Q: The target is YqzH-like protein from Halalkalibacter, and the binder is a nanobody. Each chain is numbered sequentially from its first residue.
Target: MEQKFLQKQIRAVAKSYTEMEMGLPLSEQEEEHLLARIQKKLADGETGEVREIVHDVIYTFFTGQEED
Starting binder, the first template: EVQLQASGGGFVQPGGSLRLSCAASGATSGTAASGWFRQAPGKEREFVSAIRSGVFERHYYADSVKGRFTISRDNSKNTVYLQMNSLRAEDTATYYCAWLVLSSPYSPYLYWGQGTQVTVSS

Predicted starting complex, target first:
């Protein structure tokens, strides 16, 4: 999966959470962290649409529910 | 359903300090961020400060309050605080706390507390 495409999906999904008026942008380090987690899930053969994988990774990130 | 109770407002002289508290109760599992907004008469509501959860907890401040206000959270009490130092007349506003709760990956909700008045005047 191309890195630019995943970065665009990460930003789009994170923005949808912040449209609730808080405006809390991700840092570059946070984007890199999220990208690495998504790429790992894809490499590990996780099934489903890419958008759903991105949503799940971002949800667990924001809620503090990440597992490695 | 989340209920928010904001407190700690009051009258203070310029240069003084106040600490606002916002206690949350109810279904707070999945809280992604908590913070403060303010609205002065005749002005639009503006962002003041927030704490966002994540692997890296992040603190955000509006440029107008950086270096003077400090946001903090006590997870054991489900409470977020705003320490306001070096207060100025332009900080006079009604302060509202807000909590962003993610009940699922697709269901974010932003809850608002009742306002607490901060008045900075000689």
């Amino acid at each position: 999966m191309e890195q630019k495409f995943l970065q665009k999906q990460i930003r789009a999904v994170a923005k949808s959470y912040t449209e609730m008026e808080m405006g809390l942008p991700l840092s570059e380090q946070e984007e890199e962290h999220l990208l690495a987690r998504i790429q790992k899930k894809l490499a590990d053969g996780e099934t489903g649409e890419v958008r759903e994988i991105v949503h799940d990774v971002i949800y667990t990130f924001f809620t503090g529910q990440e597992e490695d | 359903e989340v209920q928010l109770q904001a407190s700690g407002g009051g009258f203070v002289q310029p240069g003084g300090s106040l600490r606002l508290s916002c206690a949350a109760s109810g279904a707070t599992s999945g809280t992604a961020a908590s913070g403060w907004f303010r609205q002065a008469p005749g002005k639009e509501r503006e962002f003041v400060s927030a704490i966002r959860s994540g692997v890296f907890e992040r603190h955000y401040y509006a440029d107008s309050v950086k270096g003077r206000f400090t946001i903090s959270r006590d997870n054991s009490k489900n409470t977020v605080y705003l320490q306001m130092n070096s207060l100025r007349a332009e900080d006079t506003a009604t302060y509202y706390c807000a909590w962003l709760v993610l009940s699922s990956p697709y269901s974010p909700y932003l809850y608002w507390g009742q306002g607490t008045q901060v008045t900075v005047s000689s």
Nothing here has been measured at the bench: the structures, and every verdict on binding, are computed. First mutant: Ser53Leu/Pro105Arg, one change in CDR2 and one in CDR3. Does it make a stronger or weaker binder?

A: Neither; predicted binding is comparable to before, so the template stays. Ser53 only grazes the target's Phe62, and Leu53 does the same. Pro105 packs against the target's His55 and Tyr59, while its backbone hydrogen-bonds to Tyr17. Arg105 keeps that hydrogen bond and the Tyr59 contact, but trades His55 for Asp56, with which it forms a salt bridge. The new charge pair may simply offset the lost contact.

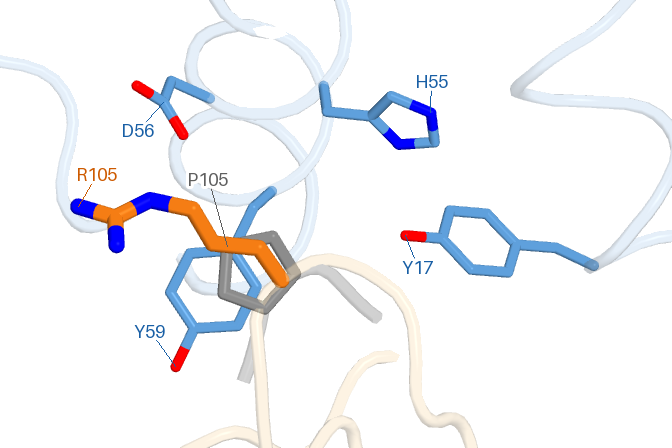
Binder change Pro105Arg near the target's Tyr17, His55, Asp56 and Tyr59, with the old side chain in gray, the new one in orange and target residues in blue. Here and below, any dashes link polar atoms that lie close in one sampled model; the description keeps to bonds found in a majority of the models.

Q: On the same template, Pro105Leu/Tyr106His alters two neighbors in CDR3. Keep it or drop it?

A: Either way; predicted binding doesn't shift, and the template is unchanged. In the template, Pro105 has the contacts just described and Tyr106 lies against the target's His55. The model gives no reliable placement for Leu105 or His106, so what replaces those contacts is unknown.

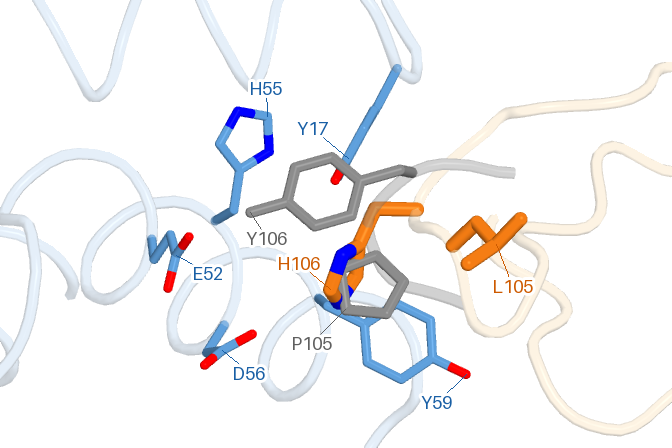
Binder changes Pro105Leu and Tyr106His near the target's Tyr17, Glu52, His55, Asp56 and Tyr59.

Q: Next is Arg52Ser/Leu102Phe, in CDR2 and CDR3. True or false: relative to the template, it favors binding to the target?

A: True, as predicted, and this mutant becomes the template. Arg52 packs on the target's Leu24 and Phe62 and pairs with Glu30; Ser52 gives all that up for a faint touch on Leu24. Leu102 packs on the target's Tyr17, Tyr59, Phe62 and Thr63. Phe102 packs on Ser16 and Tyr17 instead, and its backbone hydrogen-bonds to Tyr59. Elsewhere, the binder's Arg45 gains a salt bridge with Glu21, and Ala50 and Ala98 now pack on Met22. An aromatic ring plausibly suits the surface around Tyr17, but the two changes came together, so neither can claim the gain.

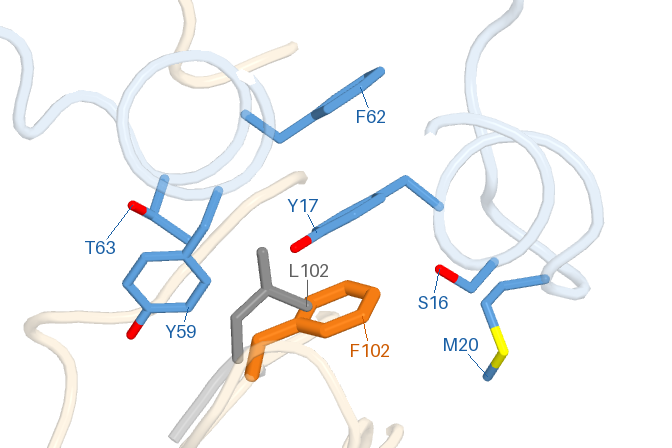
Binder change Leu102Phe near the target's Ser16, Tyr17, Met20, Tyr59, Phe62 and Thr63.

Q: On the new template, Ala32Ile/Phe56Lys changes CDR1 and CDR2. Stronger or weaker?

A: Weaker, and by a large margin in the prediction; the template stays. Ala32 packs on the target's Phe62. Phe56 covers more ground, lying against Gln29, Glu30, His33 and Phe61. Neither replacement is placed with confidence. Lysine could in principle attract Glu30, but it lacks the aromatic face that phenylalanine offers His33 and Phe61, which may be the greater loss.

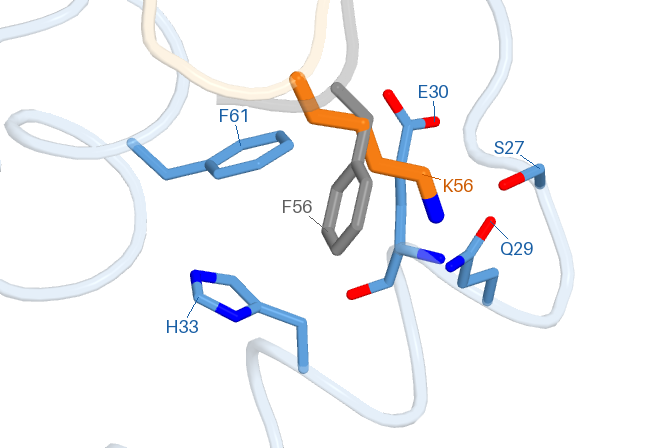
Binder change Phe56Lys, with the mutant laid onto the earlier design's pose, near the target's Ser27, Gln29, Glu30, His33 and Phe61.

Q: Would you keep Phe102Pro/Pro108Ser, both in CDR3?

A: Drop it; predicted binding suffers badly, and the template holds. Phe102 has its Tyr17 and Ser16 packing and its backbone hydrogen bond to Tyr59, while Pro108 packs on the target's Met20. The mutant's pose can't be trusted, so its contacts are unknown. Both changes remove nonpolar surface, a likely cost here.

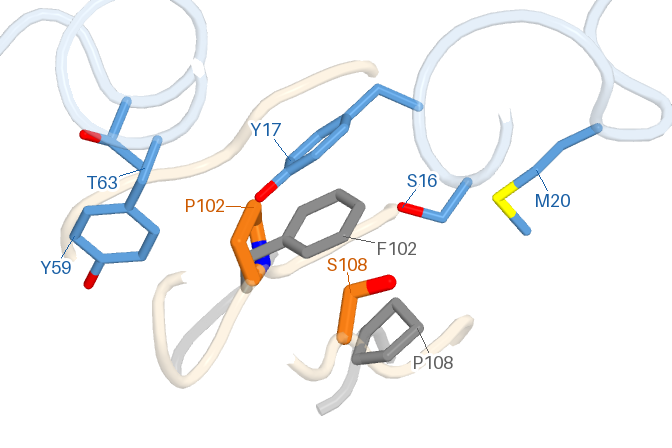
Binder changes Phe102Pro and Pro108Ser near the target's Ser16, Tyr17, Met20, Tyr59 and Thr63.

Q: True or false: Ser53Gly/Arg58Thr, both in CDR2, favors binding relative to the template?

A: True; the prediction improves, and this mutant is the next template. Residue 53 makes only glancing contact either way. Arg58 packs on and salt-bridges the target's Glu30, whereas Thr58 packs on Ser27. The whole pose shifts as well: the binder's Phe37 moves from Glu21 and Met22 to Met20, Arg45 leaves its salt bridge with Glu21 to pack on Met20, and Phe47 reaches Met22. Two salt bridges disappear, yet the ranking rises; more contact with the target's methionines may compensate.

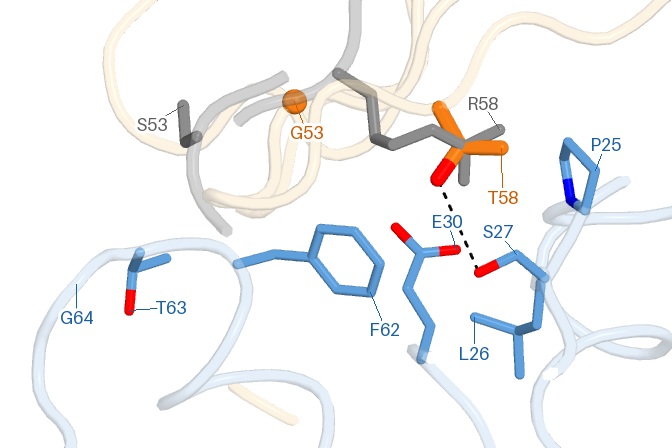
Binder changes Ser53Gly and Arg58Thr near the target's Pro25, Leu26, Ser27, Glu30, Phe62, Thr63 and Gly64.

Q: From there, Gly53Asn/Phe102Ser. Stronger or weaker binder?

A: Weaker, by prediction; the template stays. Asn53 adds only light touches on the target's Thr63 and Gly64 beside Phe62. Phe102 now packs on Tyr17 and Tyr59; Ser102 keeps Tyr59 and hydrogen-bonds to Tyr17. The pose moves again, and the framework's contacts with Met20 and Met22 are lost. One hydrogen bond from a small polar side chain probably doesn't repay the lost aromatic surface.

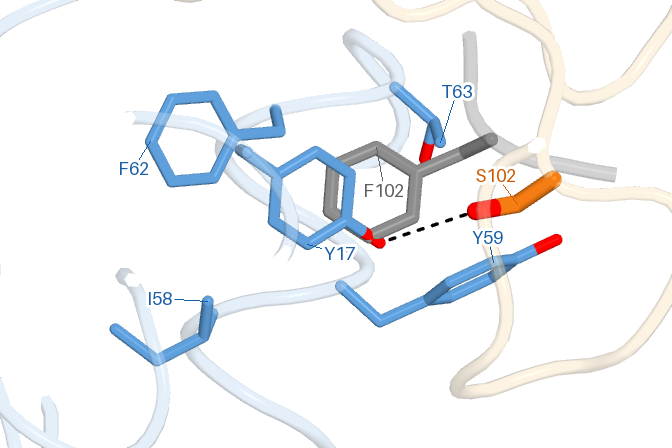
Binder change Phe102Ser near the target's Tyr17, Ile58, Tyr59, Phe62 and Thr63.

Q: Keep or drop Phe102Leu/Leu110Trp, again in CDR3?

A: Drop it; binding is predicted to be far worse, and the template is unchanged. The contacts don't explain why. Leu102 still packs on the target's Tyr17 and Tyr59. Trp110 keeps Leu110's packing on Thr18 and adds a hydrogen bond to the backbone of Tyr17. Pro105 even gains contacts with Tyr17 and His55. The visible losses are modest: Leu100 leaves Thr18, and Tyr106 leaves Glu52.

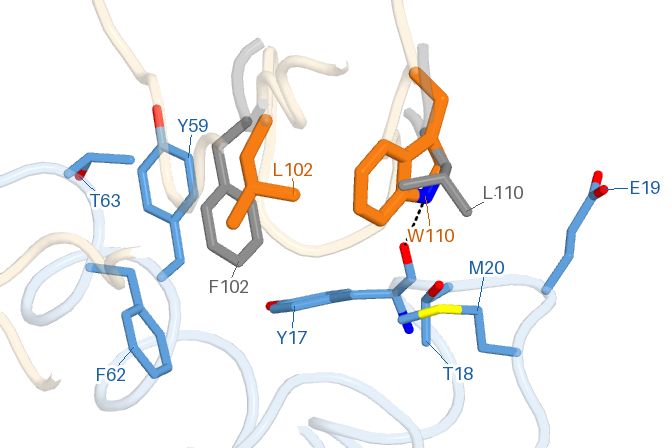
Binder changes Phe102Leu and Leu110Trp near the target's Tyr17, Thr18, Glu19, Met20, Tyr59, Phe62 and Thr63.

Q: True or false: Ala32Val/Phe102Pro favors binding relative to the template?

A: False; it is predicted to disfavor binding strongly, so the template stays. Ala32 packs on the target's Leu24 and Phe62; Val32 keeps Phe62 and swaps Leu24 for Tyr17. Pro102 holds Tyr59 and adds Phe62 and Thr63, but loses Tyr17. The framework also shifts its grip on the loop around Met20 and Met22. Losing the ring at 102 may hurt, though the contact list alone doesn't account for so large a drop.

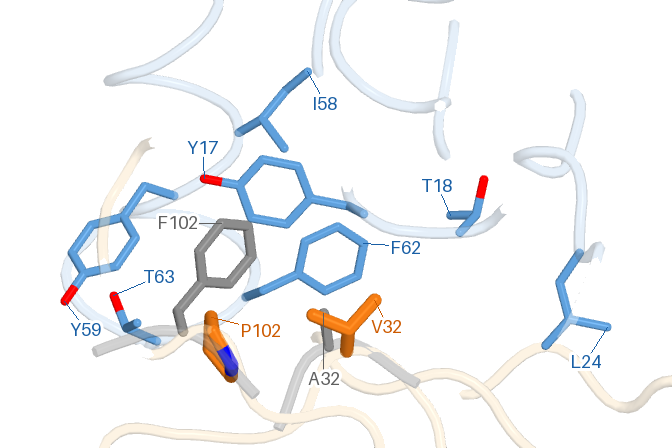
Binder changes Ala32Val and Phe102Pro near the target's Tyr17, Thr18, Leu24, Ile58, Tyr59, Phe62 and Thr63.

Q: Phe56Arg/Ser104Asn pairs a CDR2 change with one in CDR3. Stronger or weaker?

A: Much weaker in the prediction, and the template holds. Residue 104 only skims the target's Tyr59, before and after. Phe56 packs on Gln29, Glu30, His33 and Phe61, while Arg56 manages light contact with His33, Phe61 and Glu66. A flexible, charged chain seems a poor substitute for a ring here, in line with the earlier lysine mutant.

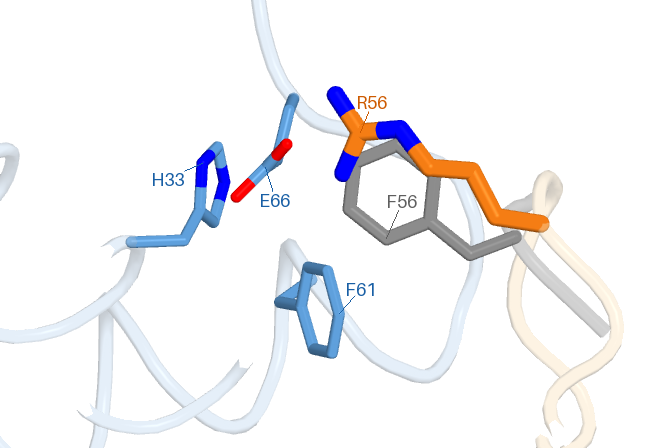
Binder change Phe56Arg, with the old binder laid onto the new pose, near the target's His33, Phe61 and Glu66.

Q: Would you keep Gly54Phe/Tyr106Gln, in CDR2 and CDR3?

A: Drop it; binding is predicted to suffer, and the template stays. Gly54 lightly touches the target's Phe61 and Phe62, whereas Phe54 packs on Gly64. Tyr106 packs on Glu52 and His55; Gln106 still packs on His55 and hydrogen-bonds to Glu52. Meanwhile Ser52 loses a hydrogen bond to Glu30, and Arg45 its packing on Met20. Those losses may outweigh the new contacts, but the pair can't be untangled.

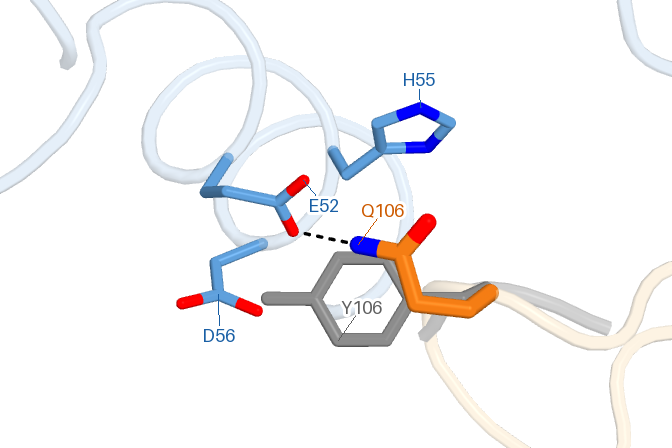
Binder change Tyr106Gln near the target's Glu52, His55 and Asp56.

Q: True or false: Ala50Tyr/Pro105Phe favors binding relative to the template?

A: False; it is predicted to be far worse, so the template is unchanged. Ala50, in CDR2, sits lightly against the target's Pro25, and Pro105 packs on Tyr59. The modelled pose is too uncertain to show what the new side chains do. Tyrosine is much bulkier than alanine, so crowding at 50 is a possible cause.

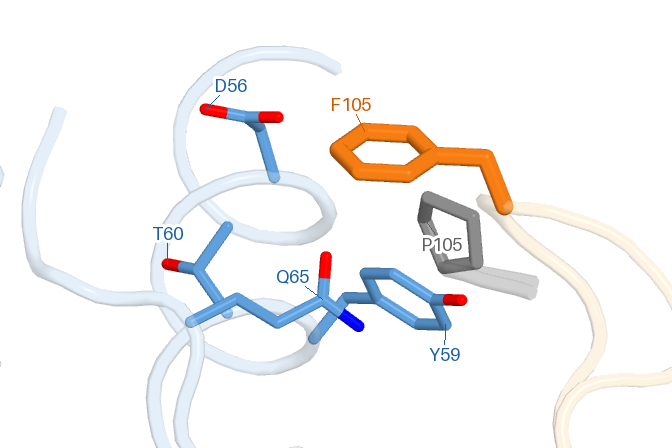
Binder change Pro105Phe near the target's Asp56, Tyr59, Thr60 and Gln65.

Q: Thr58Arg/Leu100Gly restores the starting residue at 58 and alters CDR3. Stronger or weaker?

A: Weaker, with a large predicted drop; the template stays. Thr58 packs on the target's Ser27, and Leu100 on Thr18 and Leu24. No dependable pose emerges for the mutant. Glycine has no side chain to replace leucine's nonpolar contacts, which probably costs something, but the share due to Arg58 is unclear.

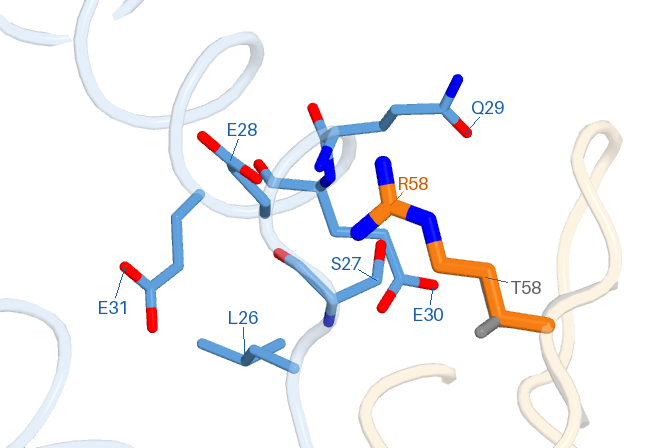
Binder change Thr58Arg, with the mutant laid onto the earlier design's pose, near the target's Leu26, Ser27, Glu28, Gln29, Glu30 and Glu31.

Q: Thr58Arg appears again, now as Thr58Arg/Pro105Arg. Keep or drop?

A: Drop it; predicted binding is again far worse, and the template holds. Thr58 has its Ser27 contact and Pro105 its Tyr59 contact, but the mutant's own contacts can't be read with confidence. Pro105Arg was roughly neutral in the starting template, alongside another change. Suspicion therefore falls on Arg58 in this later template, without proof.

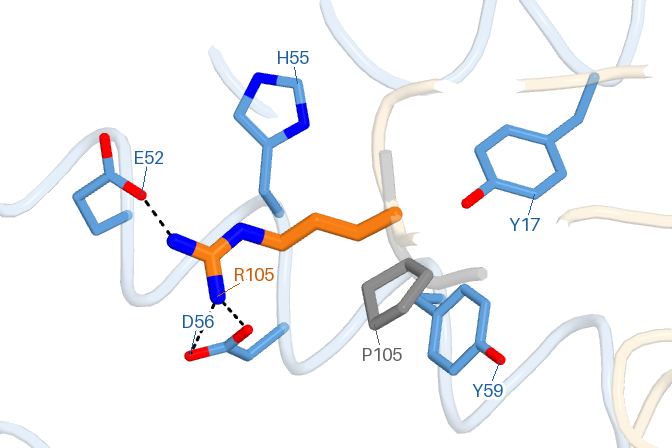
Binder change Pro105Arg near the target's Tyr17, Glu52, His55, Asp56 and Tyr59.

Q: True or false: Pro108Tyr/Leu110Gln, both in CDR3, favors binding relative to the template?

A: False; the prediction disfavors it, and the template stays. Residue 108 packs on the target's Tyr17 as proline or tyrosine. Leu110 packs on Thr18, while Gln110 only brushes Thr18 and Glu19. Pro105 gains His55, but Arg45 loses Met20. Swapping a nonpolar side chain for a polar one at 110 may explain part of the decline.

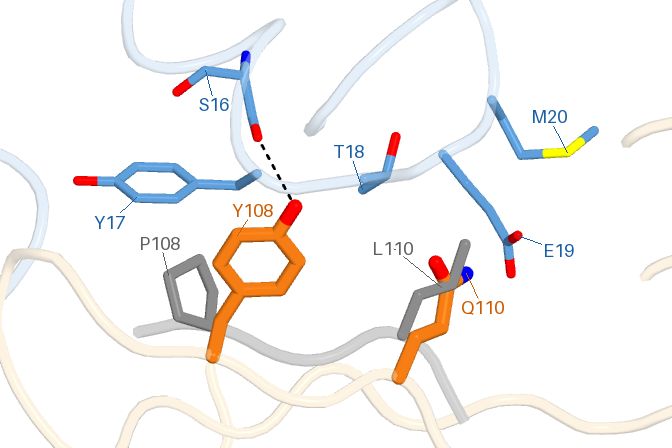
Binder changes Pro108Tyr and Leu110Gln near the target's Ser16, Tyr17, Thr18, Glu19 and Met20.

Q: Gly30Asn/Pro108Ala joins a CDR1 change to one in CDR3. Stronger or weaker?

A: Stronger, by a large predicted margin, and this mutant becomes the template. Gly30 barely meets the target's Thr63. Asn30 packs on it and hydrogen-bonds to Tyr59 and Gln65. Ala108 keeps proline's packing on Tyr17. Pro105 regains its backbone hydrogen bond to Tyr17, and Leu110 packs on Met20, while Ala32 loses Phe62 and Arg45 loses Met20. Asparagine's polar side chain is a plausible source of the gain, though Ala108 may contribute.

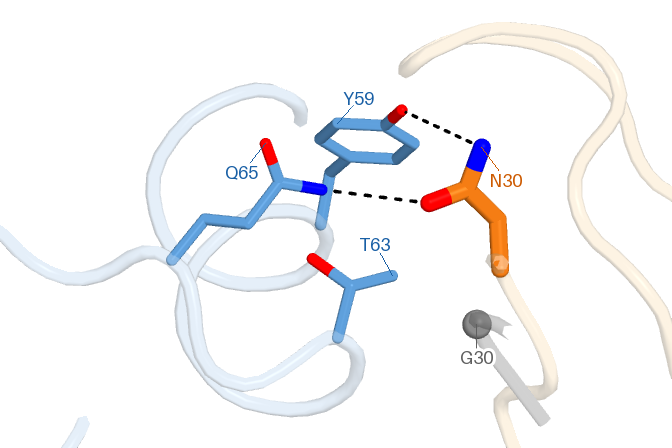
Binder change Gly30Asn near the target's Tyr59, Thr63 and Gln65.

Q: On that template, would you keep Phe102Ile/Tyr106Ala in CDR3?

A: Drop it; binding is predicted to be far worse. Phe102 packs on the target's Tyr17, Tyr59 and Thr63, and Tyr106 on Glu52 and His55. The replacements have no trustworthy pose, but both remove an aromatic ring, a likely loss beside Tyr17, Tyr59 and His55.

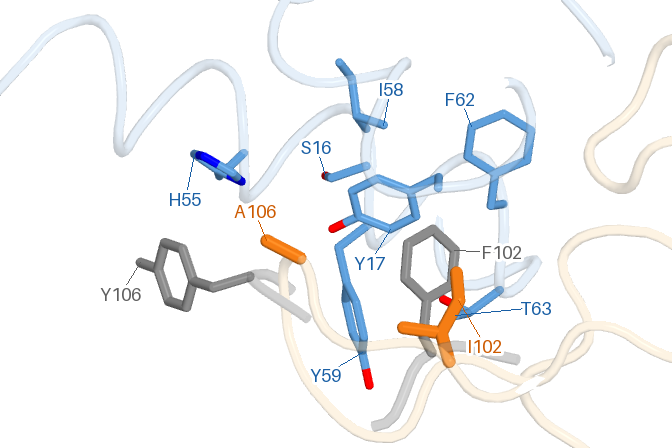
Binder changes Phe102Ile and Tyr106Ala near the target's Ser16, Tyr17, His55, Ile58, Tyr59, Phe62 and Thr63.

Q: Which design finishes best, and how does it compare with the start?

A: The Gly30Asn/Pro108Ala mutant, which also carries Arg52Ser, Ser53Gly, Arg58Thr and Leu102Phe. It is predicted to bind far better than the starting design.
Final binder: EVQLQASGGGFVQPGGSLRLSCAASGATSNTAASGWFRQAPGKEREFVSAISGGVFETHYYADSVKGRFTISRDNSKNTVYLQMNSLRAEDTATYYCAWLVFSSPYSAYLYWGQGTQVTVSS

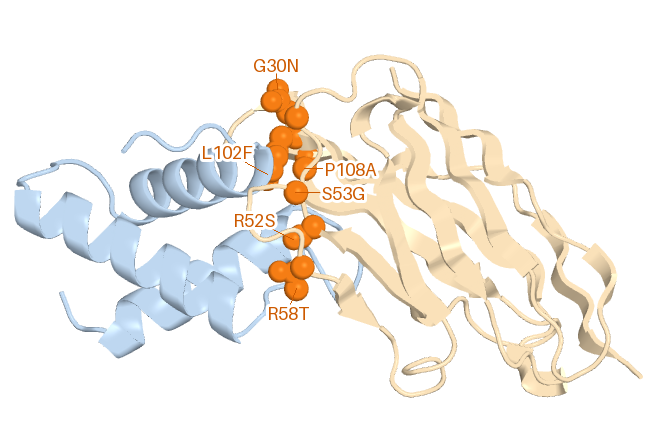
The whole final complex, with the target in pale blue, the binder in pale orange and the side chains that differ from the start as orange spheres.

Q: So what does this target want from a binder?

A: The predictions favor aromatic side chains at two places. Phe56 covers the target's Gln29, Glu30, His33 and Phe61, and both mutants with a positive charge there fall far behind. Phe102 sits against Tyr17, Tyr59 and Thr63; mutants with serine, proline, leucine or isoleucine there all lose ground, though each carries a second change. Tyr106, beside Glu52 and His55, also looks worth keeping in the later templates, with the same caveat.

Leu100 and Leu110 supply nonpolar contact with the loop from Thr18 to Leu24. Glycine at 100, and glutamine or tryptophan at 110, appear only in weaker mutants. At 108, next to Tyr17, alanine belongs to the best design.

Small or polar residues suit other spots. Asn30 reaches Tyr59 and Gln65, while Ser52 and Thr58 both hydrogen-bond to Glu30 in the final model. Going back to arginine at 58 coincides with a large loss twice, so a salt bridge to Glu30 isn't clearly worth pursuing. Bulk is best avoided at 32, 50 and 54, where larger side chains appear only in weaker mutants. Position 105 stays unresolved: arginine and leucine were neutral early on, but arginine and phenylalanine came with large losses later. Since every mutant combined two changes, these are leanings to test one at a time, not settled rules.